# Reading a minibinder interface on TabA, substitution by substitution

The binder in this study covers a patch of β-strands and loops on TabA, a toxin-antitoxin biofilm protein from Eubacteriales. The surface is rich in lysines and glutamates, with a few hydrophobic side chains among them. The structures and the verdicts on binding below all come from computation, with no experiment behind them.

The target sequence, which may be one domain of the protein: MIFDKTSNLNLYASLIPHLDEILEFARTASQKPVGTYPYPGGRIMIQEGETSPLTEKDFESHKNYLDLQWILNGKEVMEYANVHDLTETVPYDPEKDIQFWKGTGCLMEVPADTFYLVYPEDAHKPCCHMNEKTAYRKIVVKIPV

The starting minibinder, 79 residues long: QKTRLEEAAEEFLEGADQSDQVQFLRLLKKAKKEAKAMGKAGNDAVEVKLLKKKAKKESPTMAELFEKFERFLKRLRKQ

Folding the sequences together gives this model.
């Protein structure tokens, strides 16, 4: 799992195929509607919403993709754990490429201009808050393994 | 086959977090199964009412998501 400022994304270029195209997309992302957009490495999503209490969400993981999550506006709390430290609650769904887990992990506050990159063993609980609901707008990039 | 209600839900959910999408669509599938058992398969009003009950029972987050979906459906009817 990587957690850093988006200004440092180029340090991880060897891990993120087509990073230049992701960066170019991000330059105008504030002007784009919510939706799914193609890029040479696959698809980029723009998402918006309000956060949920940590207690309402389970950890999720993906087998076929890395998730790059880039906060454009607002903030979220994300909880991280390795899947081997968690208990499965929902078996892997190959159509949606998702699995769910429960347990406890490390809490990370993710403000604007911050990203995280999660690998298949990096379970994550995104879009949460500890005390009060927050709004967010973010880019989500699905990067094939 | 996807129904008009399922298509509307997928359109509404496009910008939501993936876990919320999965949970909301699972509740819709359960609502449709219950409507079918009542002899009301394909009845949007019955399915939406059942979805509301299931979302409220699931969590405050799913209840809020349903309220936004209900407003989305009302906007579609005005077009």
């Amino acid at each position: 799992m990587i957690f850093d400022k988006t200004s440092n994304l180029n340090l991880y270029a060897s891990l993120i195929p087509h990073l230049d195209e992701i960066l170019e997309f991000a330059r105008t992302a504030s002007q784009k509607p919510v939706g799914t957009y193609p890029y040479p490495g696959g698809r980029i999503m723009i998402q918006e919403g309000e956060t949920s209490p940590l207690t309402e969400k389970d950890f999720e993981s993906h087998k076929n993709y890395l998730d790059l999550q880039w906060i454009l506006n607002g903030k979220e709390v994300m909880e991280y754990a390795n899947v081997h430290d968690l208990t499965e609650t929902v078996p892997y769904d190959p159509e949606k490429d998702i699995q769910f887990w429960k347990g406890t992990g490390c809490l990370m506050e993710v403000p604007a201009d911050t990203f995280y990159l999660v690998y298949p063993e990096d379970a994550h609980k995104p879009c949460c808050h500890m005390n009060e609901k927050t709004a967010y707008r973010k880019i989500v990039v699905k990067i094939p393994v | 086959q996807k129904t008009r209600l399922e298509e509307a839900a997928e359109e509404f959910l496009e910008g939501a977090d993936q876990s919320d999408q999965v949970q909301f669509l699972r509740l819709l599938k359960k609502a449709k199964k219950e409507a079918k058992a009542m002899g009301k398969a394909g009845n949007d009003a019955v399915e939406v009412k059942l979805l509301k009950k299931k979302a409220k029972k699931e969590s405050p987050t799913m209840a809020e998501l349903f309220e936004k979906f209900e407003r989305f459906l009302k906007r579609l009817r005005k077009q």

The binder meets TabA in two regions. A loop and the start of helix 2, from Glu14 to Val22, run past target Gln47 and Glu48 toward Lys57, Ile98, Phe100 and Lys142. Binder helix 4 lies against target Glu50, Ser52, Glu56 and Lys133. Each variant makes one substitution in the running best, initially the starting design, and is compared with it.

## 1. S19A

S19A leaves predicted binding about unchanged. Binder Ser19, early in helix 2, hydrogen-bonds to target Lys57 and rests against Phe100. Alanine keeps the Phe100 contact but has no hydroxyl to offer the lysine, which suggests that this hydrogen bond contributes little. The starting design remains the running best.

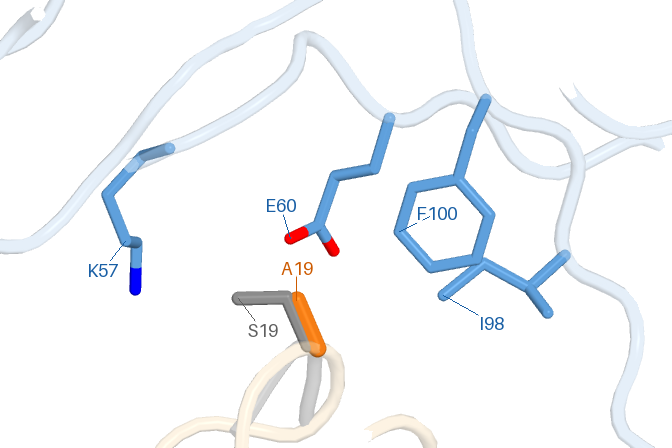
S19A with target Lys57, Glu60, Ile98 and Phe100, showing the old side chain in gray, the new one in orange and target residues in blue. The close-ups each come from a single predicted structure, whose polar contacts are dashed; only those that persist from model to model count as bonds in the text.

## 2. S19V

With S19V, the design scores far below the running best. The prediction no longer places the binder reliably, so the new contacts cannot be read. Since alanine is tolerated, the missing hydroxyl is an unlikely cause. More plausibly, branched valine is too bulky for the space beside target Lys57 and Phe100.

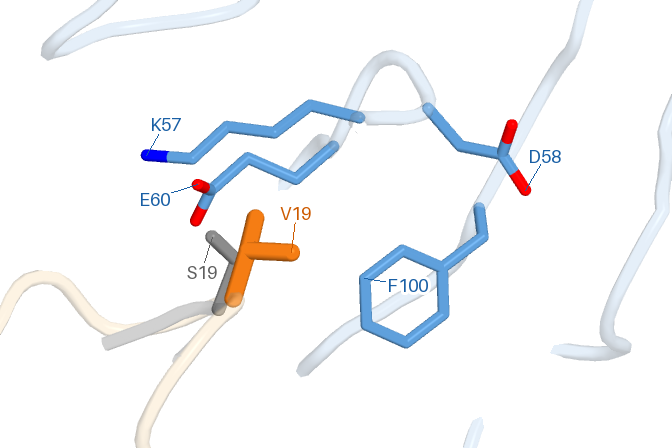
S19V beside target Lys57, Asp58, Glu60 and Phe100.

## 3. D17M

D17M brings a large predicted loss. Binder Asp17, in the loop, forms a salt bridge with target Lys57 and sits against Cys127, though it also lies near the like-charged Glu60. With methionine, no dependable binding arrangement emerges. The short, charged side chain probably anchors the loop in a way that a longer, neutral one cannot.

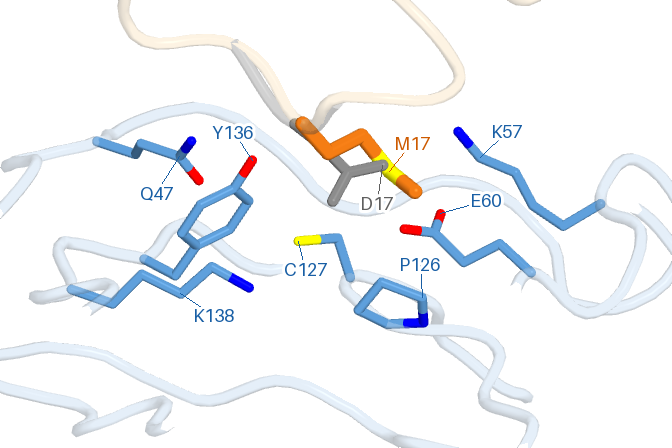
D17M among target residues including Lys57, Glu60 and Cys127.

## 4. R26K

The R26K variant comes out about level in the prediction. Binder Arg26, farther along helix 2, has no persistent contact with TabA, and neither does the lysine. The exchange preserves the positive charge and appears to leave the interface undisturbed. It is not kept.

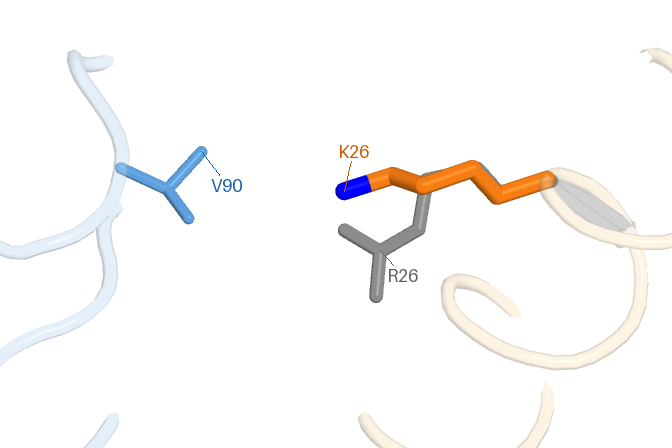
R26K shown with target Val90.

## 5. K68R

Predicted binding is essentially unchanged by K68R. Lys68, on binder helix 4, makes a salt bridge with target Glu50, whereas arginine only grazes that residue. Either this ion pair is worth little, or a positive charge nearby does most of its job. Lysine stays.

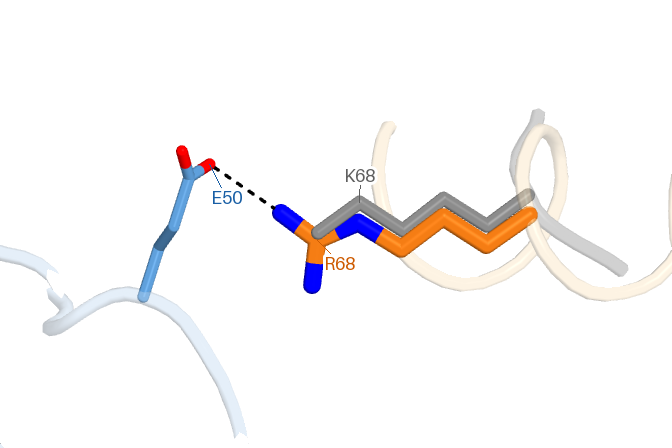
K68R next to target Glu50.

## 6. R26L

R26L scores about the same as the running best. Leucine removes the charge at this helix 2 position and, like arginine and lysine, finds no lasting partner on the target. In this design, binder position 26 seems indifferent to the chemistries tried, and arginine is retained.

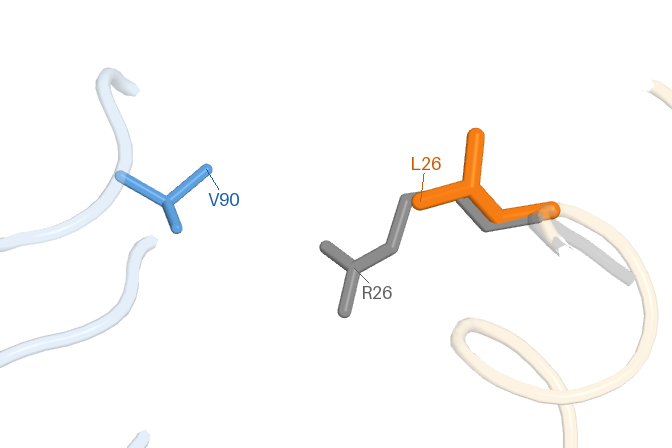
R26L shown with target Val90.

## 7. A16G

For A16G, predicted binding is reduced. Binder Ala16 hydrogen-bonds to target Gln47 through its backbone, and glycine does the same. Elsewhere, binder Glu14 loses its contact with target Gly35, and binder Thr61 its hydrogen bond to target Ser52. Glycine may make the loop too flexible to hold its neighbors in place.

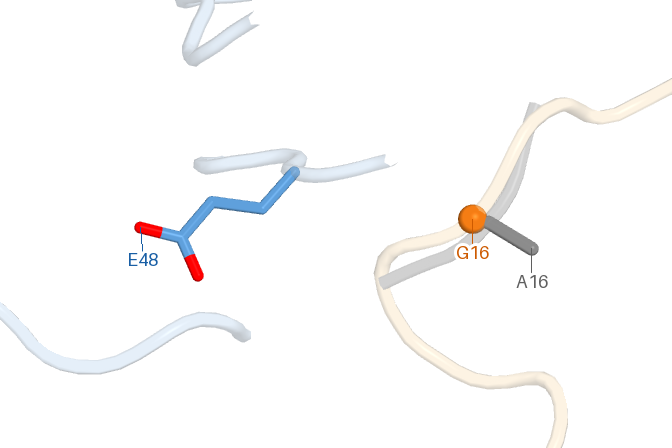
A16G near target Glu48.

## 8. A16K

A16K comes out ahead in the prediction and becomes the running best. The backbone hydrogen bond to target Gln47 persists, and the lysine makes no new steady contact. The bond from binder Thr61 to target Ser52 disappears here too, so its loss alone is unlikely to explain the glycine result. The contacts do not account for the gain, although a positive charge near target Glu48 could help at a distance.

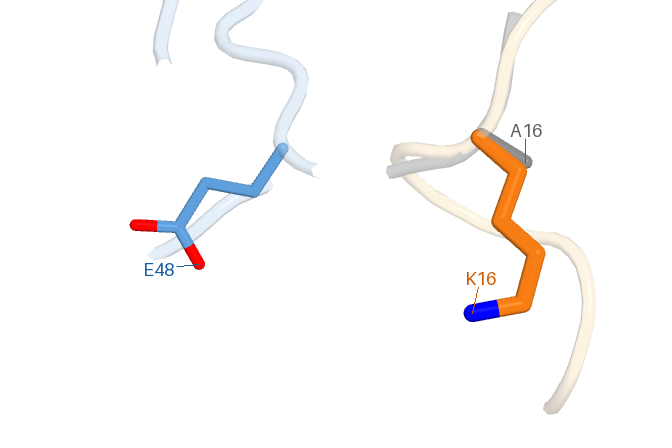
A16K near target Glu48.

## 9. Q18E

Q18E, made on the Lys16 design, yields a predicted gain. Binder Gln18, at the start of helix 2, hydrogen-bonds to target Lys142 and to the backbone of Lys96, while leaning on Ile98. Glutamate keeps the Ile98 contact and forms a salt bridge with Lys142.

There are costs: the bond to target Lys96 goes, binder Val22 loses touch with that same residue, and the new charge sits near target Glu60 and Asp67. The salt bridge apparently outweighs them. The running best is now A16K/Q18E.

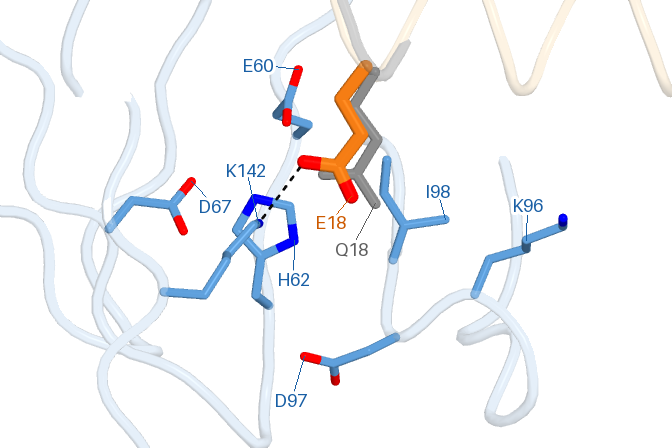
Q18E among target residues including Glu60, Asp67, Lys96, Ile98 and Lys142.

## 10. S59H

S59H makes no clear difference to predicted binding. Binder Ser59, in the loop before helix 4, only brushes target Glu56. Histidine lies against that glutamate and hydrogen-bonds to it, but neighboring binder Pro60 loses its own contact there. One interaction seems to be traded for another, and serine stays.

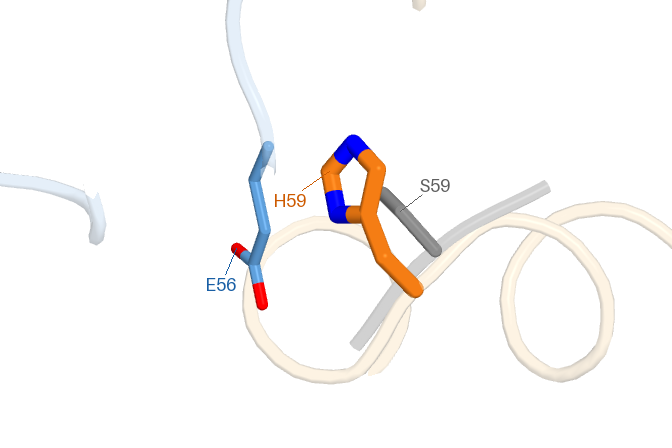
S59H beside target Glu56.

## 11. E18M

The E18M variant falls behind in the prediction. Methionine removes the like-charge pairing with target Glu60 and Asp67, but it also gives up the Lys142 salt bridge and makes only glancing contact with Gln47, Glu60 and Ile98. Relieving the repulsion does not seem to repay the lost ion pair.

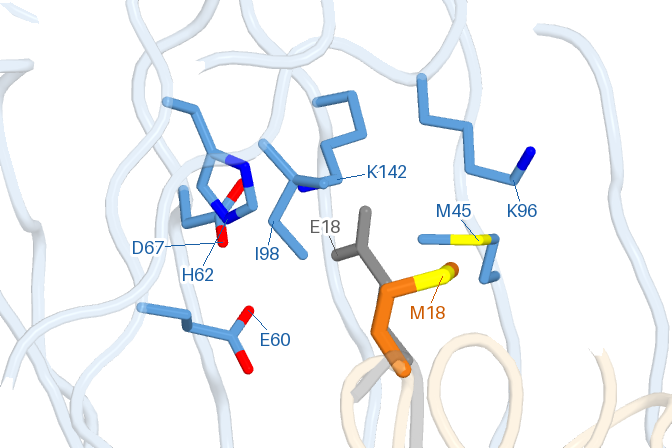
E18M among target residues including Glu60, Asp67, Ile98 and Lys142.

## 12. G15T

Predicted binding drops sharply with G15T. Binder Gly15 pairs its backbone with that of target Glu48 through a hydrogen bond, and with threonine the binder has no well-defined placement. Glycine permits close approach and backbone angles that are difficult for a branched residue, and the loop may depend on either.

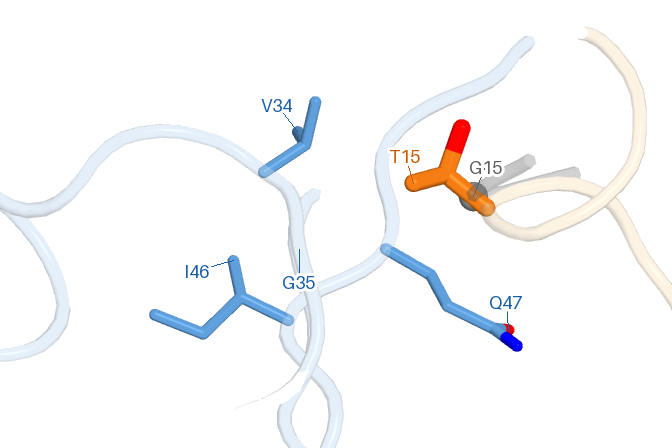
G15T with target Val34, Gly35, Ile46 and Gln47.

## 13. E18D

E18D scores below the running best. Aspartate keeps the salt bridge to target Lys142 and adds a hydrogen bond to Gln47, while remaining near Glu60 and losing the contact with Ile98. Charge alone is therefore not enough in the model. Glutamate's extra methylene may let it reach the lysine with better geometry.

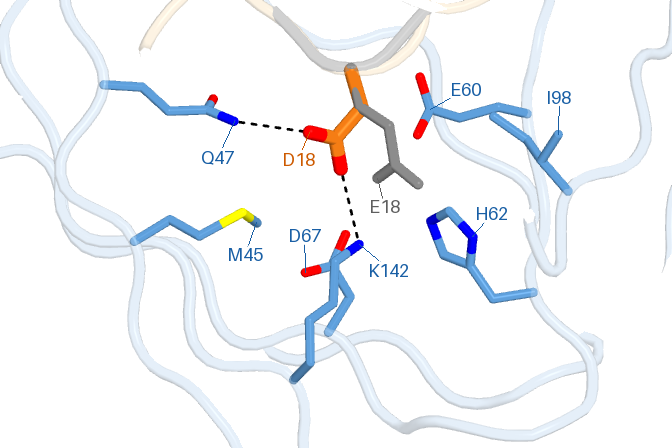
E18D among target residues including Gln47, Glu60, Ile98 and Lys142.

## 14. S19G

Predicted binding is improved by S19G. Glycine gives up serine's hydrogen bond to target Lys57 and only skims Glu60, Ile98 and Phe100. Farther along helix 2, however, binder Gln23 now meets target Phe100 and binder Arg26 reaches target Val90, while binder Glu18 loses its contact with target Ile98.

Removing the side chain probably lets the helix settle differently against TabA. A tight space would also fit the neutral result for alanine and the large predicted loss for valine, though those were tried on the starting design. A16K/Q18E/S19G becomes the running best.

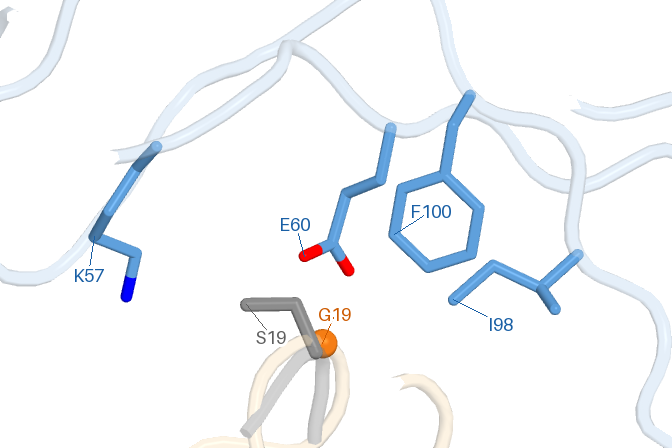
S19G with target Lys57, Glu60, Ile98 and Phe100.

## 15. P60Y

P60Y gives a predicted loss. Binder Pro60, at the start of helix 4, rests on target Glu56. Tyrosine keeps that contact, adds a backbone hydrogen bond to Glu56 and reaches target Pro53. Next door, binder Thr61 regains its bond to target Ser52 but loses both its backbone and side-chain hydrogen bonding to Glu56. Proline's rigid ring may be what positions the threonine.

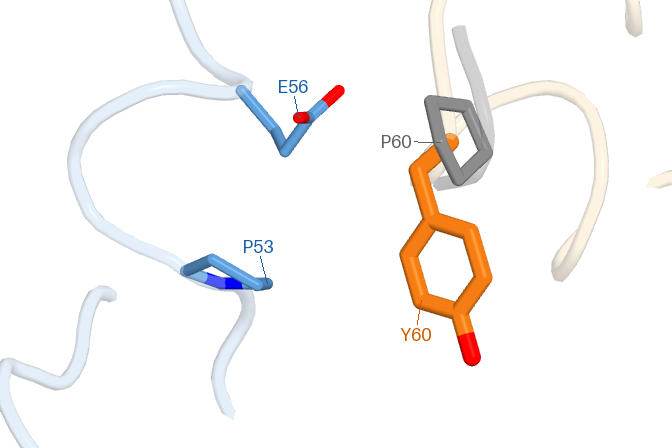
P60Y beside target Pro53 and Glu56.

## 16. E18F

With E18F, the design comes out behind the running best in the prediction. Phenylalanine nestles against target His62 and Ile98 but cannot form the salt bridge to Lys142. As with methionine, a hydrophobic side chain appears to be a poor exchange for that charge pair, even when it finds surface to cover.

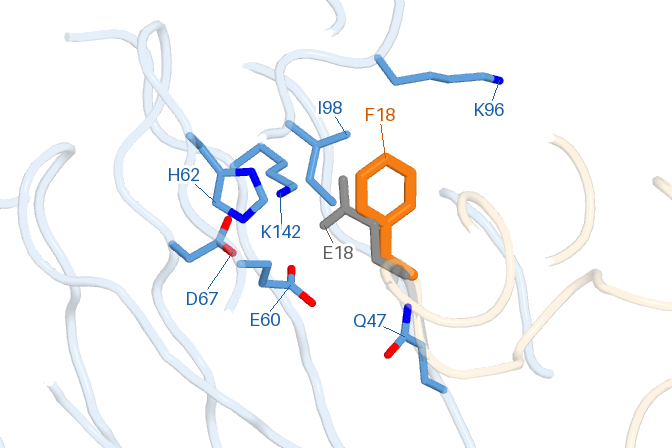
E18F among target residues including His62, Ile98 and Lys142.

## 17. K16R

K16R scores on a par with the running best. Arginine at this binder loop position retains the backbone hydrogen bond to target Gln47. The tie is consistent with either long, positive side chain serving equally well, and lysine is kept.

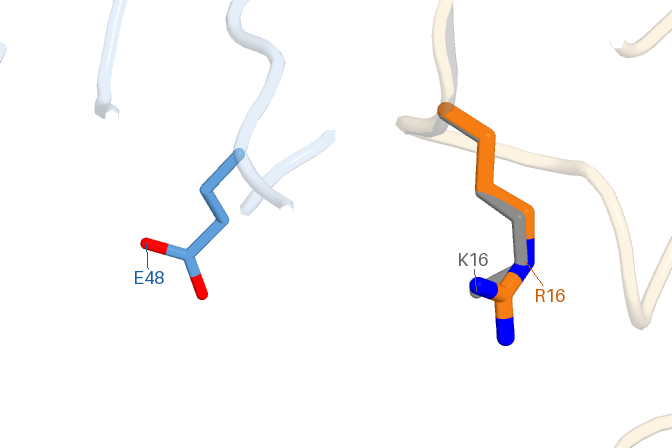
K16R near target Glu48.

## What TabA wants from a binder

The best design overall is A16K/Q18E/S19G, which scores far above the starting design and has a confidently predicted interface.

Its sequence: QKTRLEEAAEEFLEGKDEGDQVQFLRLLKKAKKEAKAMGKAGNDAVEVKLLKKKAKKESPTMAELFEKFERFLKRLRKQ

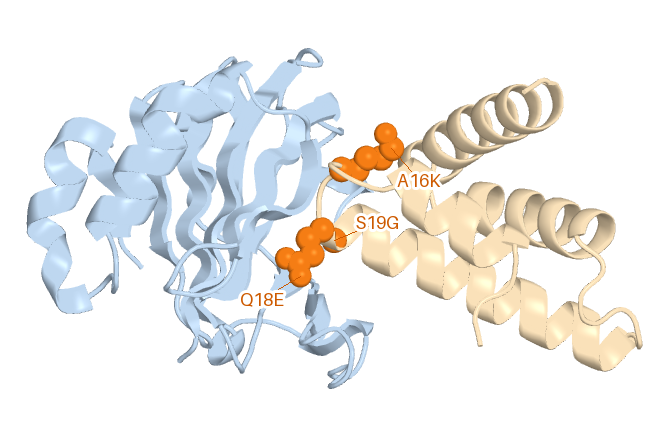
The whole final complex, with the target in pale blue, the binder in pale orange and the side chains that differ from the start as orange spheres.

In the binder's loop, the predictions favor glycine at 15 for backbone pairing with target Glu48, lysine or arginine at 16, and aspartate at 17 to engage target Lys57, which binder Asp20 also reaches. At the start of helix 2, they favor glutamate at 18, facing target Lys142, and glycine at 19. Binder Val22, Gln23 and Arg26 then cover the hydrophobic patch of target Ile98, Phe100 and Val90, although positions 22 and 23 were never varied and 26 only before it made contact.

On binder helix 4, the predictions favor proline over tyrosine at 60, with Thr61 hydrogen-bonded to target Glu56. Binder Glu64 and Lys68 pair with target Lys133 and Glu50, respectively, and position 68 also accepts arginine.

The largest predicted losses come from branched residues at binder positions 15 and 19 and from methionine at 17. Glycine at 16 and a shorter or hydrophobic side chain at 18 are also disfavored. Across these models, a close-fitting loop and well-placed charges appear to matter more than added bulk.